# A three-helix minibinder against a Xanthobacter p15/PC4 family protein

A tryptophan on a β-strand marks one edge of the binding site on this transcriptional coactivator p15/PC4 family protein from Xanthobacter. Beside it, a sheet and a helix present a leucine-rich surface bordered by charged side chains. Every structure and binding outcome described here is computed rather than measured.

Target sequence: MKPPASVTIAEWPKNGRETLRVQLTEYQGRPIIDLRVWYEGRDGELRPSRSGLTCSTSHVERLADALAEAVARLKGETE

Starting design, 86 residues: SSPYEEAYRLFIRMKEEMAEEAEREGLEEPAEFNREYLREIRELMREYAGRPEAKRALLRSQSEDIIYYARAAEYARRRLRGELEQ

Backbone model:
Amino acid sequence: MKPPASVTIAEWPKNGRETLRVQLTEYQGRPIIDLRVWYEGRDGELRPSRSGLTCSTSHVERLADALAEAVARLKGETE
Amino acid sequence: SSPYEEAYRLFIRMKEEMAEEAEREGLEEPAEFNREYLREIRELMREYAGRPEAKRALLRSQSEDIIYYARAAEYARRRLRGELEQ
Repeated sequence: MKPPASVTIAEWPKNGRETLRVQLTEYQGRPIIDLRVWYEGRDGELRPSRSGLTCSTSHVERLADALAEAVARLKGETE
Repeated sequence: SSPYEEAYRLFIRMKEEMAEEAEREGLEEPAEFNREYLREIRELMREYAGRPEAKRALLRSQSEDIIYYARAAEYARRRLRGELEQ
């Protein structure tokens, strides 16, 4: 499978071996947001994990709302 | 009934919806990415059903990831709205 061209628009360390990346990429001409954990291989290079989320940019509002609700449940903020 | 289980179920439902949406839009590789995760996590949850300590650890780990994904999704939303111009 040929990797699509992508741009990392943000990243944060998750822990000493893992980094969370937000990438903007394309699939079949459609803009895609990819939120993914990358891990450090033995060679020191970051590699994509299977942990993450991908969606069309048109769905990012719904994605953000759903994750915010899940966080609210973790904090006990549900009514 | 635990906050970790509630957050997990919401996350799984969201992943299911994202996989279905990608399929409807013809985005086979994004759909497959979400489906592969769902298959793997469901197998782990099934494996750990009789092992409450392992299940609790998995749910806690998933909850920590959900917090990071929520931060990333909020950043992506703001960036696409033009609120975080760089």

Each round mutates the reference, meaning the best binder so far, and mutations carry forward only if they improve on it.

## Round 1: L80→V

Binding under L80→V is predicted to be preserved. The shorter side chain in binder helix 3 still touches target T57 and V60 but no longer reaches I33. Binder Y75 and R79 also lose their backbone hydrogen bonds to target I9, at no apparent cost.

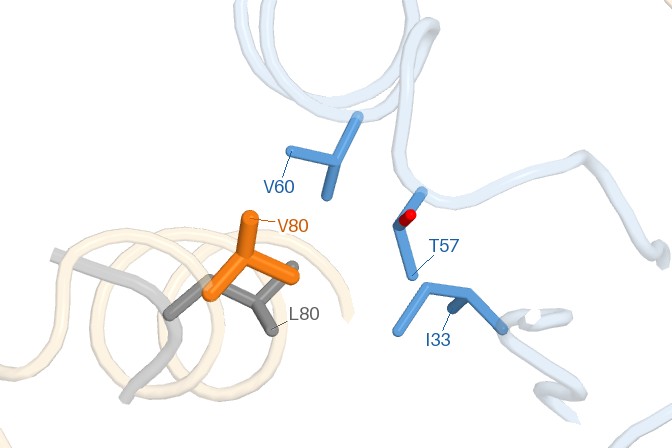
L80→V beside target I33, T57 and V60, with the old side chain gray, the new one orange and target residues blue. Only one of the repeated predictions is pictured each time, with dashes for its possible hydrogen bonds; some don't hold up in repeat predictions, and the text doesn't count them.

## Round 2: P3→Y

Predicted status of P3→Y: affinity retained from the reference. At the start of binder helix 1, proline rests on target L74, whereas tyrosine meets G76. One peripheral contact seems to replace another.

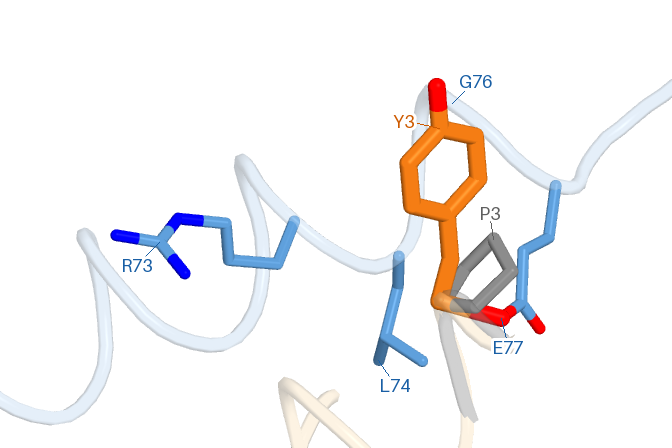
P3→Y with target R73, L74, G76 and E77.

## Round 3: R81→A

With R81→A, the design is modelled to bind about as tightly as the reference. Alanine removes the salt bridge from the end of helix 3 to target E61. That pairing may be redundant, since binder R77 also engages E61 in the reference.

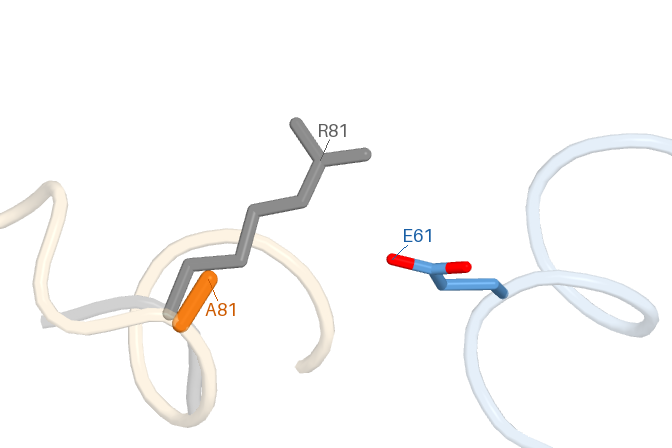
R81→A near target E61.

## Round 4: Y69→F

Binding under Y69→F is predicted to improve, and this design becomes the reference. In helix 3, tyrosine hydrogen-bonds to target S51 and the S51 and G52 backbone. Phenylalanine gives up those bonds and the L53 contact, keeps L20, G52 and L67, and adds L35, while binder Y37 comes to rest against target S51. Burying a hydroxyl costs its bonds to water, so a plain ring may suit these leucines better.

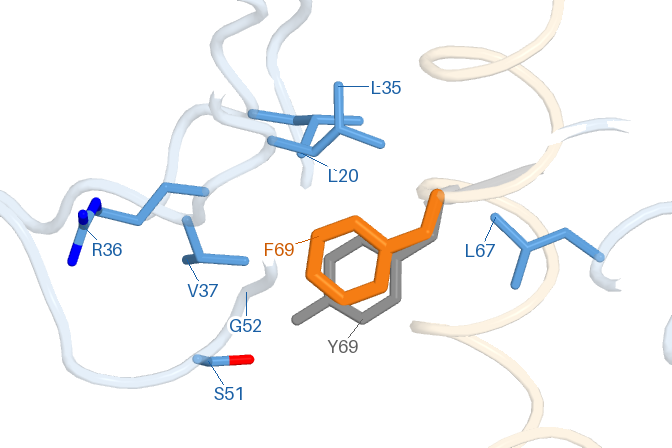
Y69→F among target L20, L35, R36, V37, S51, G52 and L67.

## Round 5: A72→G

Computed status of A72→G: affinity essentially unchanged. The helix 3 methyl group lies against target L20 and L35, which glycine only grazes. Binder F69 gains a contact with target V37, possibly offsetting the loss.

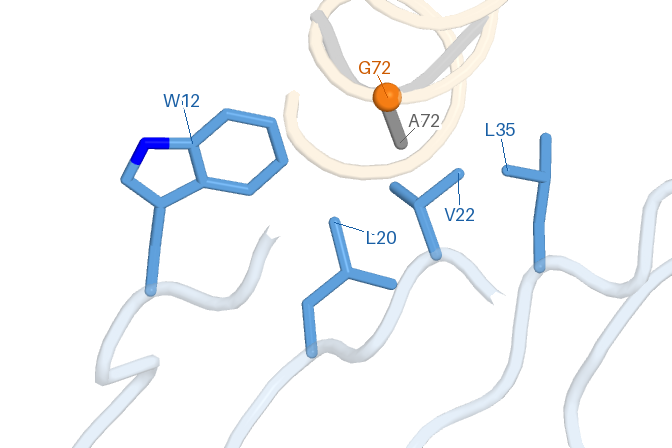
A72→G facing target W12, L20, V22 and L35.

## Round 6: E6→Q

E6→Q yields a binder expected to match the reference. The salt bridge from helix 1 to target R73 becomes a hydrogen bond with side-chain packing, so a neutral polar partner appears sufficient.

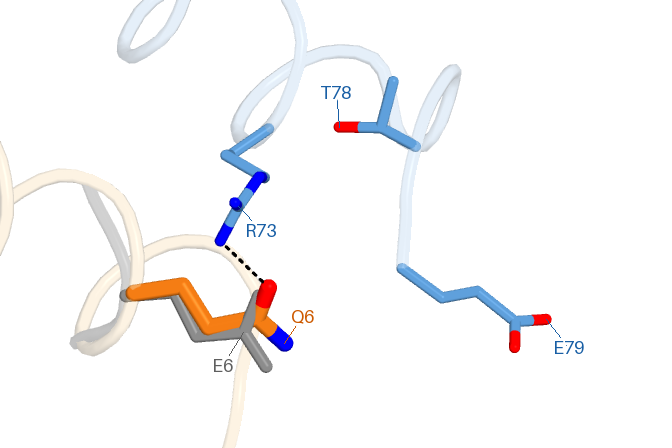
E6→Q with target R73, T78 and E79.

## Round 7: A7→L/E29→L/E36→N

Predicted binding under A7→L/E29→L/E36→N is severely impaired. In helix 1, L7 keeps target A70 but loses L74. In helix 2, L29 gives up the backbone hydrogen bond and close packing with target Y27, and N36 loses the salt bridge to target R50. Binder E25 also loses its hydrogen bond to target H59. Crowding at position 7 and lost polar contacts are both plausible causes, but no mutation is isolated.

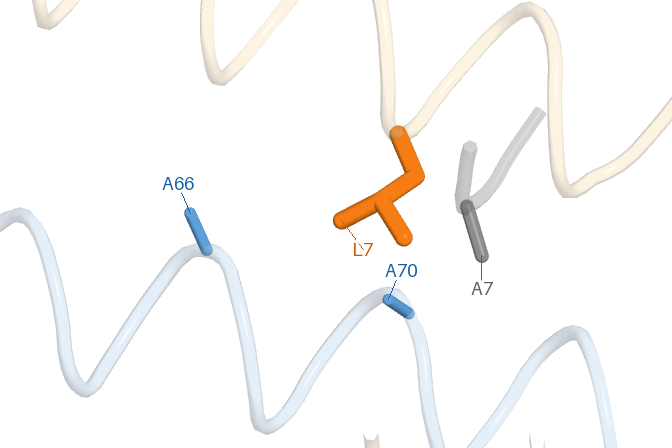
A7→L beside target A66 and A70, with the old binder laid onto the new pose.

## Round 8: F33→L/Y68→V/A70→L

Predicted status of F33→L/Y68→V/A70→L: affinity retained. F33 in helix 2 spreads over target R36, R50 and G52 to T54, a patch that leucine scarcely reaches. In helix 3, V68 trades packing and a backbone hydrogen bond at target K14 for contact with L20, while binder L70 extends from target L67 to A68 and V71. Gains and losses may cancel.

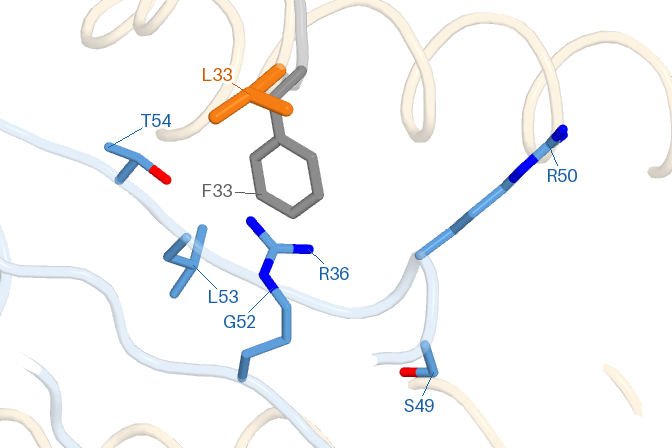
F33→L over target R36, S49, R50, G52, L53 and T54.

## Round 9: E25→F

E25→F produces a looser predicted binder than the reference. At the end of helix 1, glutamate hydrogen-bonds to target H59 and, through a backbone interaction, to R30. Phenylalanine lies against R30 and S56 with neither bond, and binder E29 loses contact with target Y27. This polar corner seems to prefer a hydrogen-bond acceptor to a hydrophobic ring.

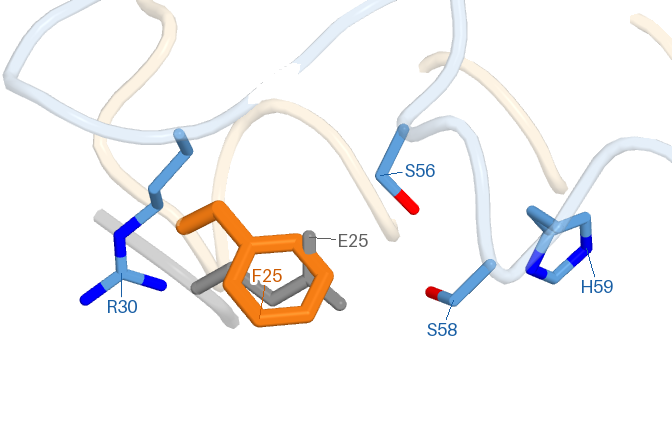
E25→F among target R30, S56, S58 and H59.

## Round 10: E25→Y/G26→P/E40→Q

Binding under E25→Y/G26→P/E40→Q is computed to be greatly impaired. Y25 leans on target R30 but lacks the glutamate's hydrogen bonds, and Q40 in helix 2 loses the salt bridge to target R50. Loop position 26 makes little contact either way, although proline restricts its backbone. The result agrees with round 9 without assigning the larger loss to any one mutation.

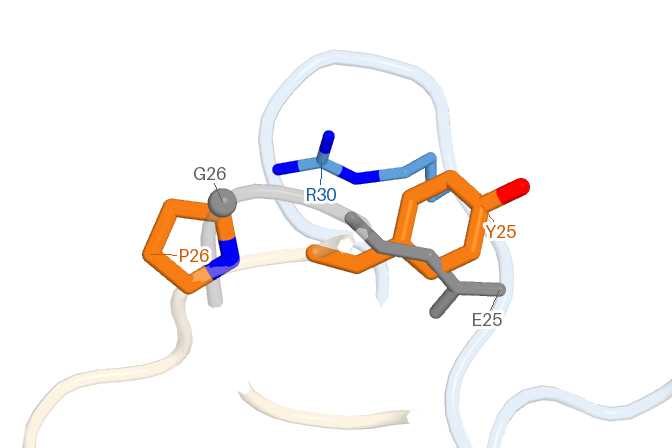
E25→Y and G26→P near target R30, with the old binder laid onto the new pose.

## Round 11: K15→L

Modelled status of K15→L: affinity level with the reference. Leucine in helix 1 keeps the contact with target L53 but cannot hydrogen-bond to the G52 backbone. Binder N34 also gains contact with L53, and the lost bond appears dispensable.

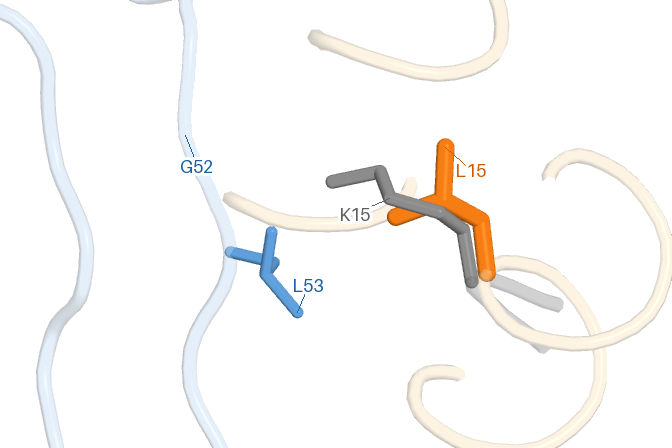
K15→L beside target G52 and L53.

## Round 12: P30→V

P30→V is predicted to give a weaker binder than the reference. Proline, early in helix 2, sits against target Y27, whereas valine touches T54 instead. Binder F33 also loses target G52 and L53, suggesting that proline helps seat this helix.

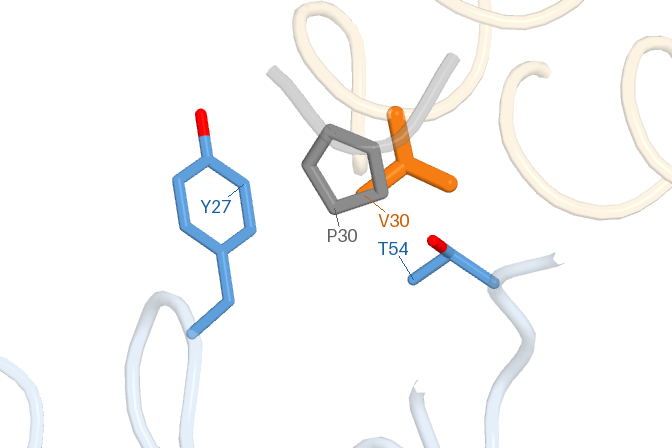
P30→V with target Y27 and T54.

## Round 13: M14→V/Y68→H/R79→F

Binding under M14→V/Y68→H/R79→F is predicted to improve, and all three mutations enter the reference. V14 in helix 1 keeps target L63 and A66 but loses L67, while binder M18 gains L63. In helix 3, H68 exchanges a hydrogen bond to the target K14 backbone for one to W12, and contacts K14 and L20. F79 covers target I9 as arginine did, now with a nonpolar ring. Any of these could contribute, and none is tested alone.

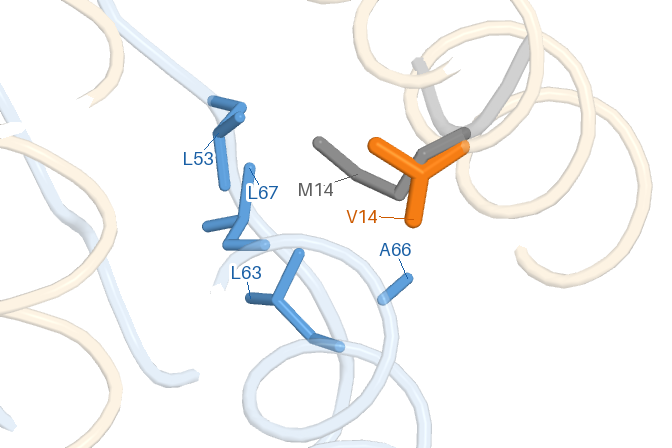
M14→V facing target L53, L63, A66 and L67.

## Round 14: A76→K/R81→K/L84→A

Predicted status of A76→K/R81→K/L84→A: affinity sharply diminished. Binder A76 touches target I33, and lysine there pushes a charged chain among V22, I33 and V60. K81 loses the salt bridge to target E61, A84 loses a marginal contact with target I9, and binder H68 no longer bonds to target W12. Since round 3 tolerates losing that salt bridge, K76 is the likeliest cause, though this remains an inference.

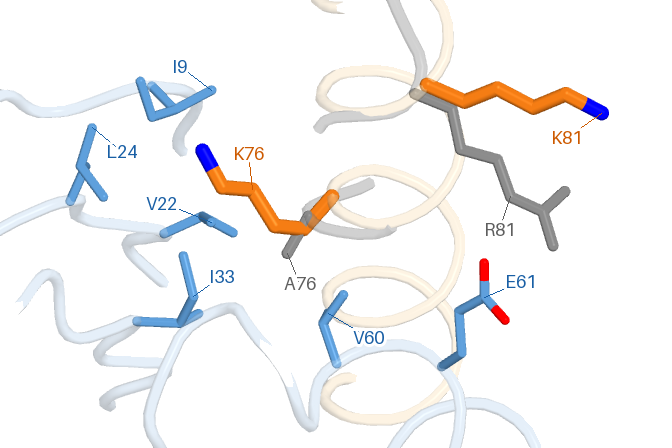
A76→K and R81→K with target I9, V22, L24, I33, V60 and E61.

## Round 15: E6→Q

On the updated reference, E6→Q gives a binder of similar predicted affinity. As in round 6, glutamine replaces the salt bridge to target R73 with a hydrogen bond and packing.

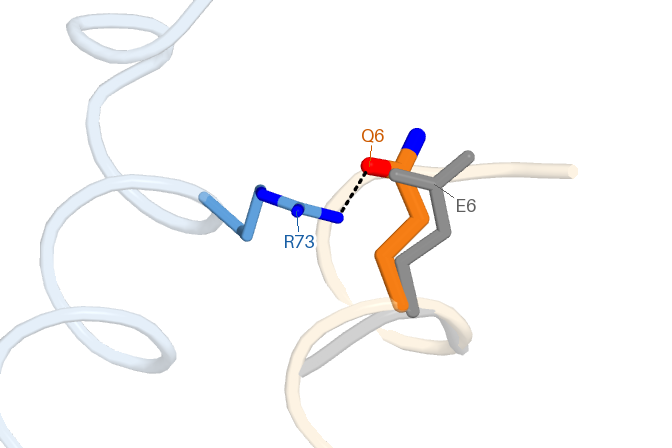
E6→Q beside target R73.

## Round 16: E6→Q/L10→I/A72→G

Binding under E6→Q/L10→I/A72→G is expected to be preserved. Q6 again hydrogen-bonds to target R73, and I10 in helix 1 meets the same target residues as leucine: E69, A70 and R73. G72 loosens contact with target W12 and L35, while binder Y75 regains its hydrogen bond to the target I9 backbone.

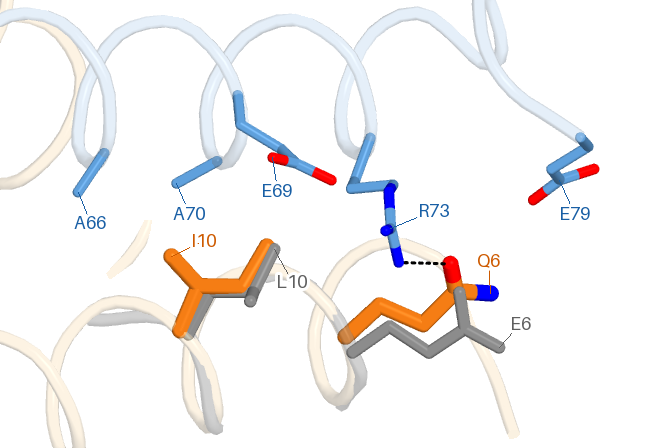
L10→I and E6→Q with target A66, E69, A70, R73 and E79.

## Round 17: E21→A/R56→E/A72→G

Computed status of E21→A/R56→E/A72→G: affinity retained. A21 in helix 1 still touches target H59 but drops the salt bridge to R62. Binder position 56 has no persistent target contact with either charge, and G72 again only brushes target W12 and L35. Together these losses appear affordable.

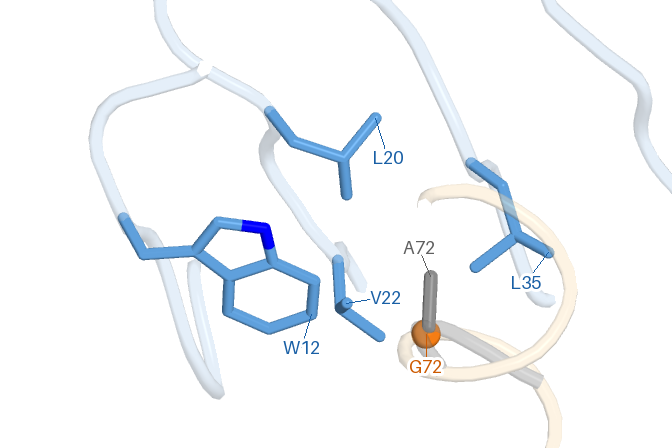
A72→G near target W12, L20, V22 and L35.

## The final design and what the predictions favor

The best design comes from round 13 and carries M14→V/Y68→H/Y69→F/R79→F. Its interface is confidently modelled, and it is predicted to bind better than the starting design.

Final sequence: SSPYEEAYRLFIRVKEEMAEEAEREGLEEPAEFNREYLREIRELMREYAGRPEAKRALLRSQSEDIIHFARAAEYARRFLRGELEQ

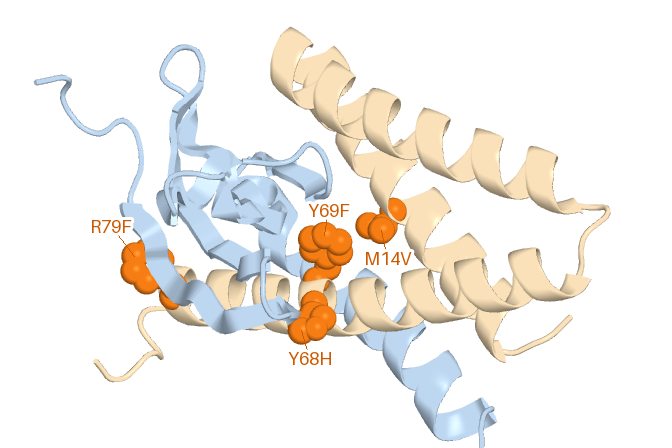
The final complex, with the target pale blue, the binder pale orange and side chains that differ from the start as orange spheres.

The predictions favor a nonpolar center, with binder F69 against target L20 and L35, and binder F11, V14 and M18 covering target L53, L63 and L67. Phenylalanine over tyrosine at position 69 is the only gain traced to a single mutation. H68 beside target W12 and F79 on target I9 are supported only jointly with V14.

At the edge, the models favor glutamate at binder position 25, facing target R30 and H59, and proline at position 30, against target Y27. Acidic residues at binder positions 36 and 40, paired with target R50, are prudent to keep, although that evidence comes from combined mutations. Binder positions 3, 6, 15, 72, 80 and 81 tolerate the substitutions tried.

The predictions argue against an aromatic ring at position 25 and valine at position 30. Less certainly, they disfavor proline at loop position 26 and bulky or charged replacements for the alanines at positions 7 and 76.